Mutating a minibinder against a carboxypeptidase regulatory-like domain

The starting design was a helical minibinder of 64 residues, set against the strands and loops of a carboxypeptidase regulatory-like domain-containing protein from Planctomycetota.

Target sequence: MPLRKLFFVTLLFVTLNGCSSRNPDWKETIPVTGVIHVDGEPAEGIHIKFHPKEGVDTDQTTETKAISDAEGKFTASTYELNDGAPVGEYTLTFEWLKLNPVSMQFGDDQLRGKYSKPDKSEHSVTVASGTPVDIGTIELKGKK

Starting binder sequence: QSAEERLLEELKKYMSDEYAEELAQMLIRMKKNGFSLEEVEKMMMKLMNHFVAKEIVRKYYASN

Predicted complex (target, then binder):
């Protein structure tokens, strides 16, 4: 009579779904990434603002923003670092503020306001539920 | 490790070494000149998301 050992491995998986730790008052956010180039080169310190157009709840909670890193990469943040943007359509604006540590002030926009007006922006993004957004590379002109 | 060095290391998580050094110098100078926590937070929020700005500034102001 064969001896069978019944081996019960109770593997308690604590599955952490990405939405379970968020504040219940926060809107769903979708990851949004991209890369900024100025005059063909990665640009660090570009401030990206996401201005609501259609389908975005614009209550008083937060603005969706990003800043480009040393490789020109940015990730949108709304409620937490790198959590993305709420569903909807946005126009994007860009400002490149020079630091002035001695005067403790920011200099003028190095893009001279060319990309800072949402009503004149040629850059937009649509954010849809369940679909992370990669905007790709945004080419801006700094010297002209 | 000094509070200023910890500030610089924290900033380097989000930006290049050169950019972080310039920003750290700015924050250090503001604190030395008697800017309040709230004043520095407001300035930093012009550079980055308010969550990141507040965390960085509060951590630095709590350091000795």
């Amino acid at each position: 009579m064969p001896l069978r050992k019944l081996f019960f491995v109770t593997l308690l998986f604590v599955t952490l779904n990405g939405c379970s730790s968020r504040n219940p008052d926060w809107k769903e956010t979708i990851p949004v990434t991209g890369v900024i180039h100025v005059d063909g080169e990665p640009a660090e310190g570009i401030h990206i603002k996401f201005h609501p157009k259609e389908g975005v709840d614009t209550d008083q909670t937060t603005e969706t923003k990003a800043i480009s890193d040393a490789e020109g990469k940015f990730t949108a943040s709304t409620y937490e670092l790198n959590d993305g943007a709420p569903v909807g359509e946005y126009t994007l604006t860009f400002e490149w503020l020079k630091l002035n540590p001695v005067s403790m002030q920011f200099g003028d926009d190095q893009l001279r306001g060319k990309y800072s007006k949402p009503d004149k922006s040629e850059h937009s993004v649509t954010v849809a539920s369940g679909t992370p957004v990669d905007i790709g590379t945004i080419e801006l002109k700094g010297k002209k | 490790q000094s509070a200023e060095e910890r500030l610089l290391e924290e900033l380097k998580k989000y930006m290049s070494d050169e950019y972080a050094e310039e920003l750290a110098q700015m924050l250090i100078r503001m604190k030395k000149n008697g800017f309040s926590l709230e004043e520095v937070e407001k300035m930093m929020m012009k550079l980055m998301n308010h969550f990141v700005a507040k965390e960085i500034v509060r951590k630095y102001y709590a350091s000795n």

Every structure and binding effect described here was computed rather than measured, and remains a prediction.

The binder's second and third helices covered a hydrophobic patch formed by target Leu99, Pro101, Met104 and Phe106. To one side, binder Ser16 hydrogen-bonded to target Glu44, while Phe51 and Val52 in the binder's fourth helix rested on target Glu80 and Leu81. Each round mutated the baseline, meaning the best design so far.

The first round tested V52Y in the fourth helix, and the variant was predicted to bind the target worse. Binder Val52 had packed on target Leu81, but with tyrosine no reliable complex emerged. The larger ring may have been hard to accommodate there.

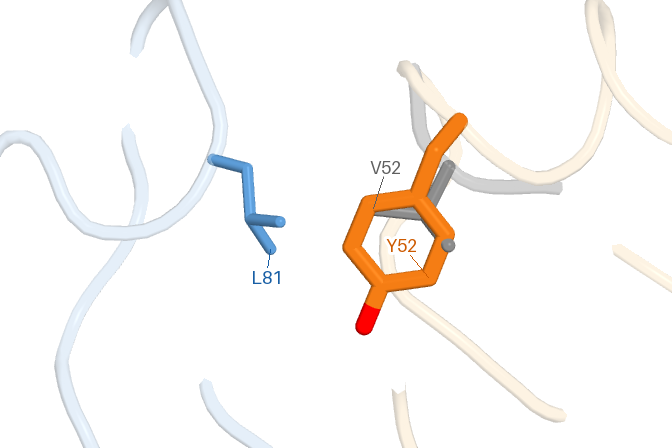
V52Y near target Leu81, with the old side chain gray, the new one orange and target residues blue. Each close-up shows one of several predicted models, with close polar atoms joined by dashes; some don't hold up in repeat predictions, and the text doesn't count them.

For Q25M, in the second helix, predicted binding persisted essentially unchanged. Binder Gln25 had only grazed target Pro101, whereas methionine packed against it. Small shifts elsewhere included a new hydrogen bond from binder Asn49 to the backbone of target Glu63. The added contacts brought no clear benefit, and glutamine stayed.

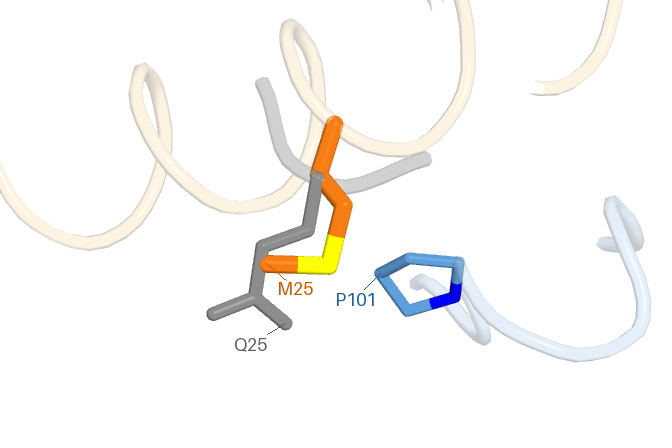
Q25M beside target Pro101.

Next came M45I+K46R+M48L, in the third helix and the following loop: a worse binder, by prediction. Binder Met45 had brushed target Lys65, Lys46 had rested on target Phe106, and Met48 had lacked a steady partner. The variant could not be placed with confidence, and no single mutation could be blamed.

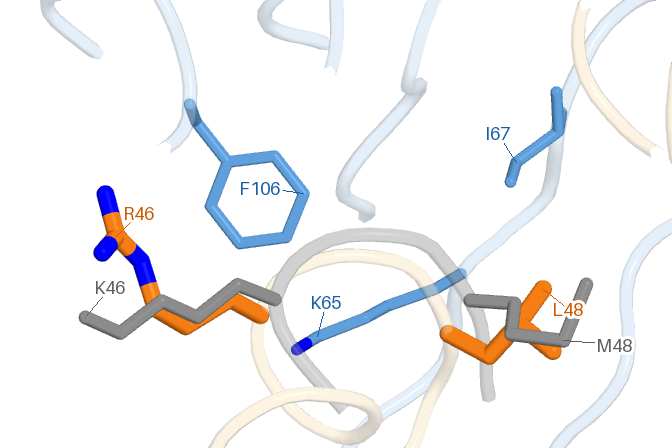
K46R and M48L with target Lys65, Ile67 and Phe106.

The R29N variant, mutated in the second helix, was predicted to bind better and became the baseline. Asparagine preserved arginine's hydrogen bond to the backbone of target Pro101 and its packing on Met104, but no longer touched Val102. A shorter side chain may have made that bond at less cost in flexibility, though contacts also changed elsewhere, with binder Met15 reaching target Ile67 and binder Val52 leaving target Leu81.

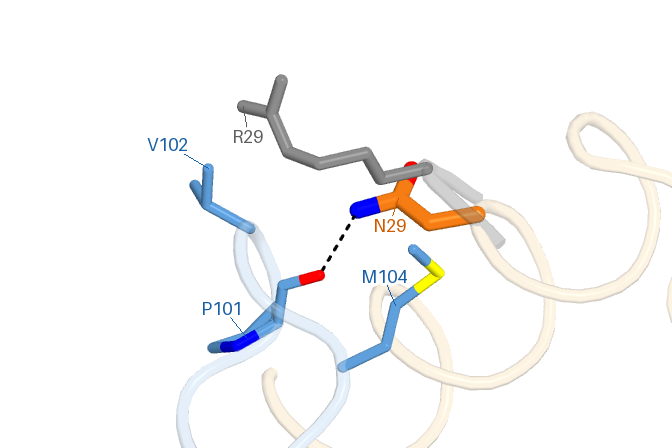
R29N with target Pro101, Val102 and Met104.

For Y19R, also in the second helix, modelled binding improved, and the mutation was kept. Binder Tyr19 had packed on target Gly45, His47 and Leu99, hydrogen-bonding to His47 and the backbone of Leu97. Arginine instead lay against target Glu44, where its positive charge plausibly suited the acidic surroundings. The whole binder shifted, bringing its Met26 and Leu47 onto target Leu99, so the gain may have come from better seating.

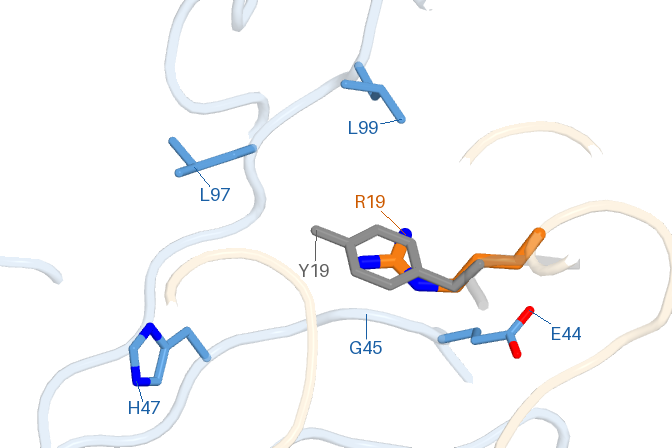
Y19R with target Glu44, Gly45, His47, Leu97 and Leu99.

The next round tried F51I in the fourth helix: a far worse binder in the prediction. Binder Phe51 had spread across the target loop from Ser77 to Glu80, and isoleucine left no dependable binding mode. In this baseline, the broad ring apparently supplied support that the smaller side chain could not.

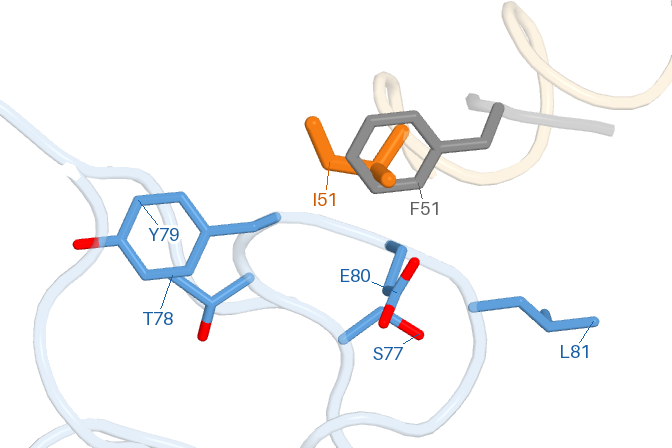
F51I beside the target loop from Ser77 to Leu81.

The M26I variant, changed in the second helix, was expected to bind worse. Isoleucine retained methionine's contacts with target Leu99 and Met104 but missed Pro101. Binder Gln25 also lost Pro101, and binder Asn29 lost its hydrogen bond there. The shorter, branched side chain probably lacked the reach to hold this loop.

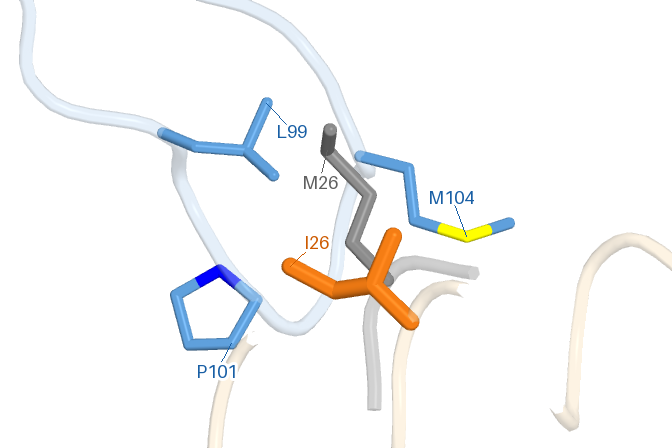
M26I with target Leu99, Pro101 and Met104.

For M45A, in the third helix, computed binding improved, giving a new baseline. Methionine and alanine alike only skimmed target His47, so the contacts did not explain the gain. Alanine's strong preference for helices may have contributed.

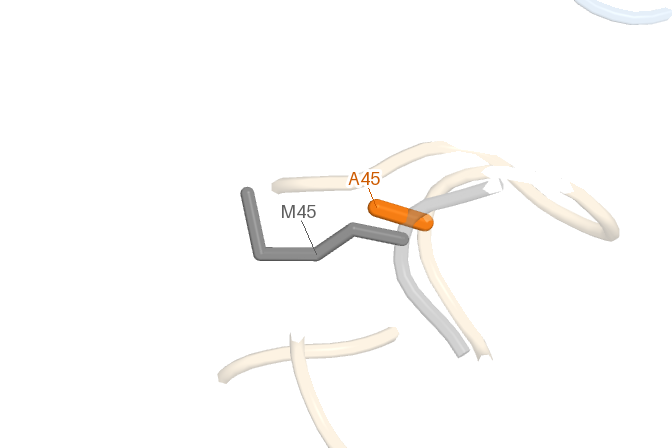
M45A, with no target residue close enough to be drawn.

M43V, in the same helix, brought no real change in predicted binding and was not adopted. Valine packed on target Phe106 as methionine had, suggesting that a small hydrophobic group could maintain this contact.

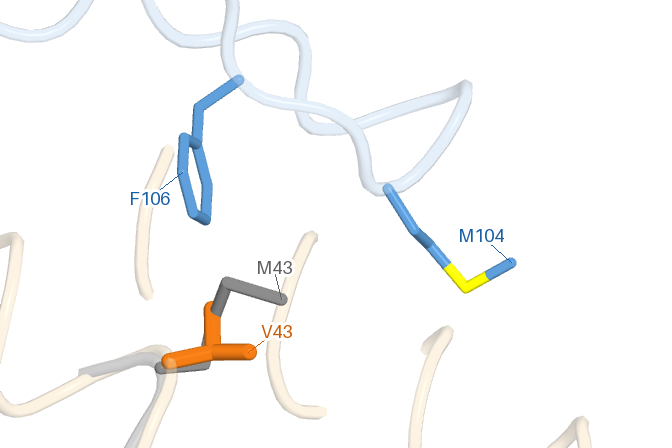
M43V with target Met104 and Phe106.

The L47Q variant, again in the third helix, was predicted to bind far worse. Glutamine still touched target Leu99 and Phe106, as leucine had, but binder Leu23 slipped off target Leu99 and binder Asn33 off target Met104. Burying a polar amide against hydrocarbon was probably costly, even with the immediate neighbors unchanged.

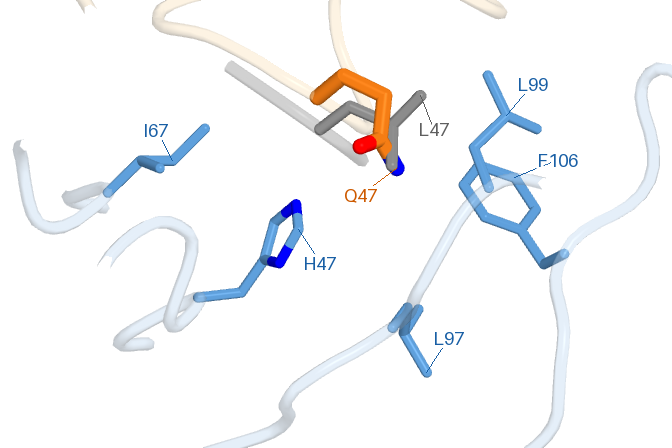
L47Q with target His47, Ile67, Leu97, Leu99 and Phe106.

For M26F, in the second helix, modelled binding improved, and the mutation was carried forward. Phenylalanine kept methionine's contacts with target Leu99, Pro101 and Met104 and extended to Phe106. Together with the isoleucine result, this suggested that the position rewarded a hydrophobic side chain large enough to span the patch.

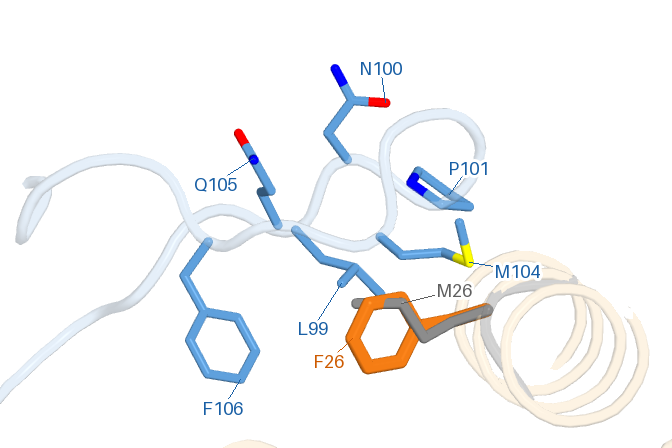
M26F with target Leu99, Asn100, Pro101, Met104, Gln105 and Phe106.

Then came E18K in the second helix: no appreciable change in predicted binding. Neither side chain engaged the target consistently, which likely explained why reversing the charge mattered so little. Glutamate remained.

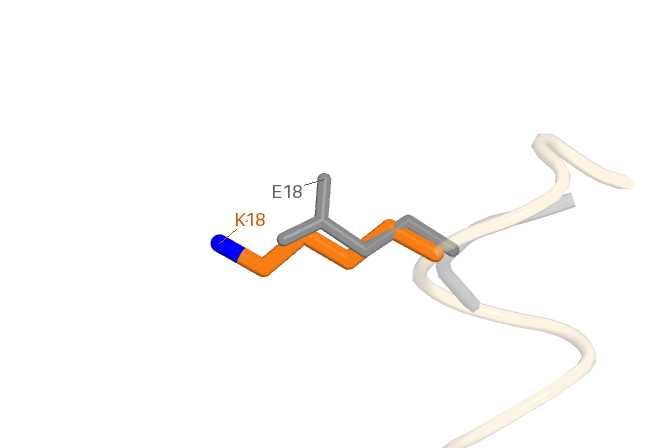
E18K, with no target residue near enough to be shown.

The M15R variant, in the loop before the second helix, was expected to bind about as well and was set aside. Methionine had hardly touched target Glu44, while arginine packed on it and formed a salt bridge. However, binder Leu23 lost contact with target Leu99, and a charge pair at the rim may have been worth little in competition with water.

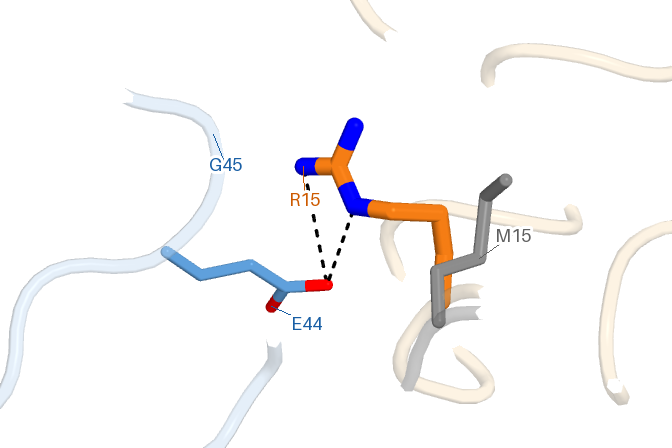
M15R with target Glu44 and Gly45.

For L23E, in the second helix, predicted binding deteriorated sharply. Binder Leu23 had packed on target Leu99, and the glutamate variant found no convincing placement. Pressing a negative charge against that hydrophobic side chain would presumably have stripped it of water without compensation.

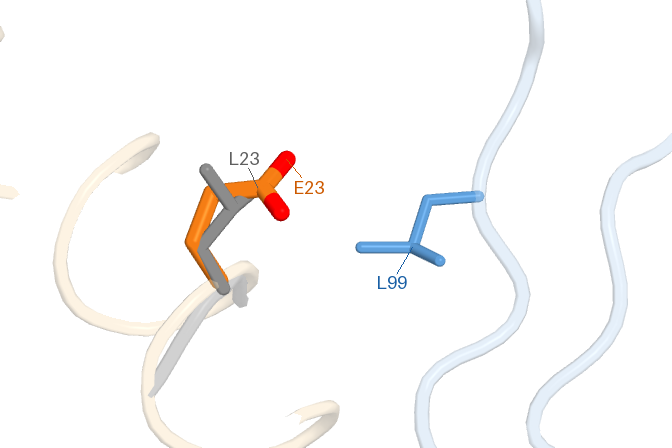
L23E near target Leu99, with the variant laid onto the earlier design's pose.

The following round tested M15A in the loop: little change in computed binding, so methionine stayed. Alanine likewise only grazed target Glu44, while binder Phe26 picked up target Gln105. With methionine, arginine and alanine all faring similarly, this side chain seemed to contribute little.

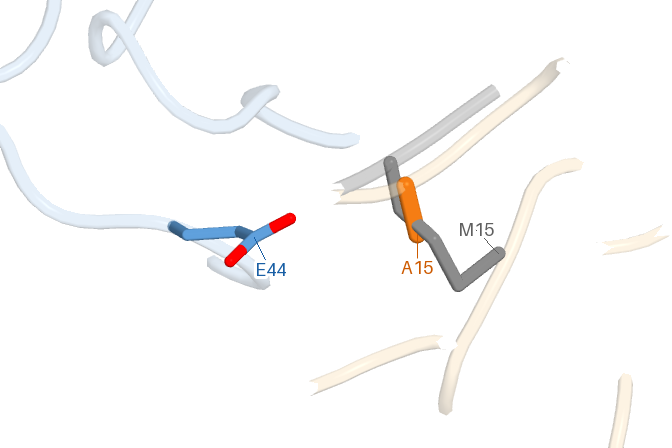
M15A near target Glu44.

The K46H variant, in the third helix, was predicted to bind far worse. Binder Lys46 had lain against target Leu97 and Phe106, but histidine yielded no reliable complex. Its short, mostly uncharged ring probably could not replace a long, flexible chain with a positive tip.

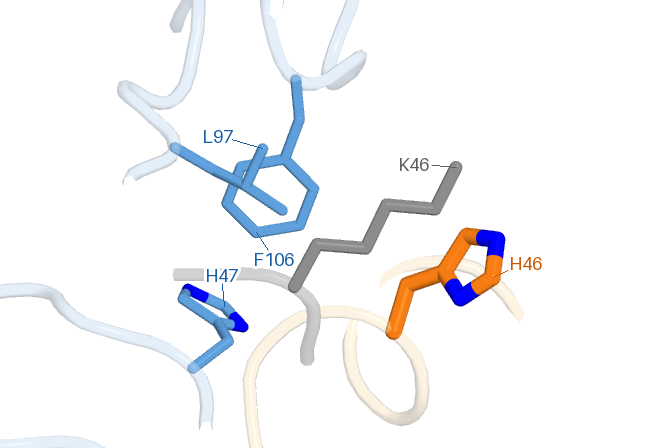
K46H with target His47, Leu97 and Phe106.

For K46R on its own, predicted binding held roughly steady, and the baseline kept lysine. Arginine preserved the packing on target Leu97 and Phe106 and added a salt bridge to Glu95. Length and charge thus appeared to suit the position, although the bridge gave no clear advantage.

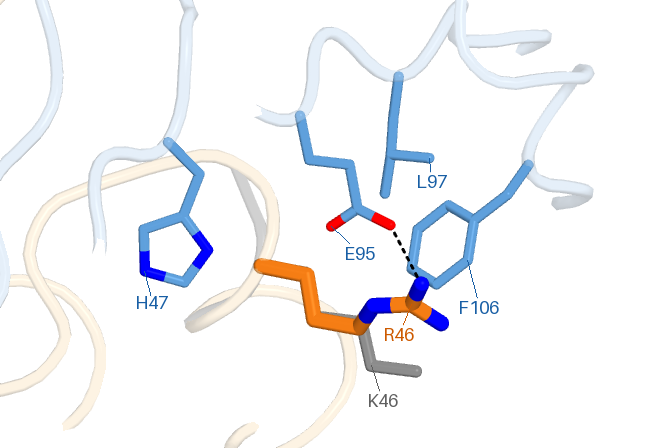
K46R with target His47, Glu95, Leu97 and Phe106.

Next was L47N in the third helix: a much worse binder, as modelled. Where leucine had packed on target Leu99 and Phe106, asparagine left the binder without a trustworthy placement. This echoed glutamine and strengthened the inference that the site needed a nonpolar side chain.

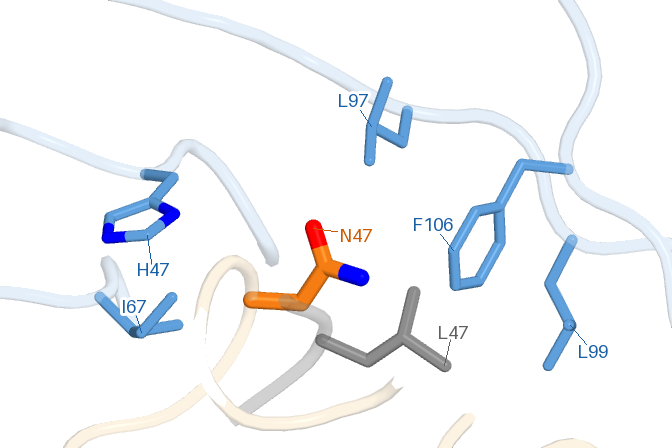
L47N with target His47, Ile67, Leu97, Leu99 and Phe106, the variant laid onto the earlier design's pose.

The M43R+K46R+F51I variant, spanning the third and fourth helices, was predicted to bind better and became the baseline. Binder Met43 had by then only brushed target Met104 and Phe106, whereas Arg43 hydrogen-bonded to the Met104 backbone and packed on Phe106. Binder Arg46 again paired with target Glu95. Binder Ile51 gave up phenylalanine's contacts with target Ser77 and Thr78, kept Tyr79 and Glu80, and reached Leu81, while binder His50 settled on target Ser77.

K46R alone had been neutral, F51I had fared very badly in an earlier baseline, and M43R was never tested alone. The gain therefore belonged to the combination, and the effect of isoleucine apparently depended on its surroundings.

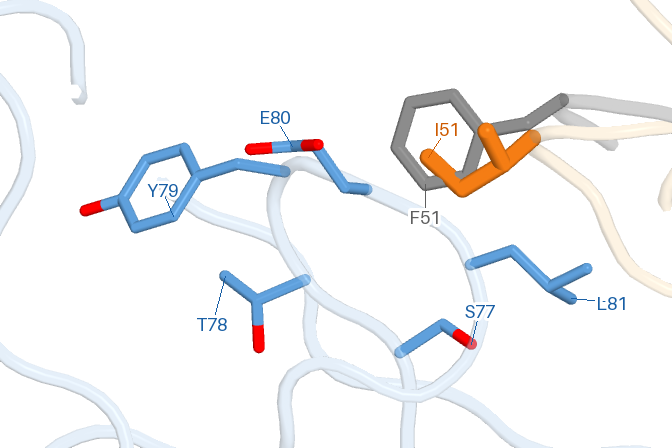
F51I with target Ser77, Thr78, Tyr79, Glu80 and Leu81.

This variant was the best design overall, carrying Y19R+R29N+M26F+M43R+M45A+K46R+F51I. It had a confidently modelled interface and was predicted to bind far better than the starting design.

Final binder sequence: QSAEERLLEELKKYMSDERAEELAQFLINMKKNGFSLEEVEKRMARLMNHIVAKEIVRKYYASN

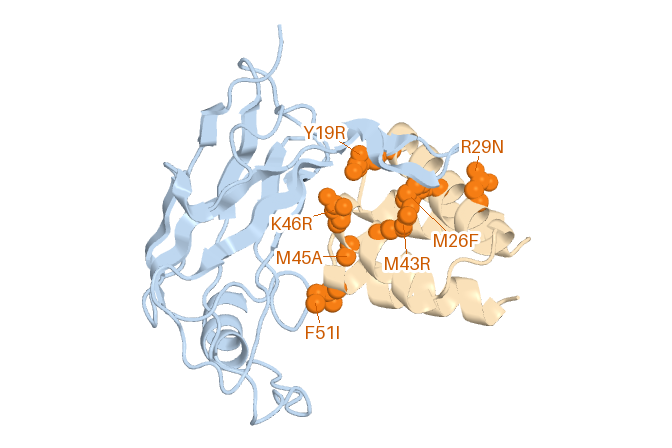
The whole final complex, with the target pale blue, the binder pale orange and side chains that differ from the start as orange spheres.

The predictions favored, above all, hydrophobic coverage of target Leu97, Leu99, Pro101, Met104 and Phe106. On the binder, that meant leucines at 23 and 47 and a large aromatic at 26. Around this core they favored asparagine at 29 to hydrogen-bond with the target's Pro101 backbone, arginine at 19 beside target Glu44, alanine at 45, and lysine or arginine at 46. Arginine at 43 and isoleucine at 51 were favored only as part of their combination.

They disfavored polar or charged replacements for the core leucines, isoleucine at 26, histidine at 46, tyrosine at 52 and, when introduced alone, isoleucine at 51. Binder positions 15, 18 and 25 tolerated the changes tried, and extra contacts or salt bridges at the rim did not by themselves improve predicted binding.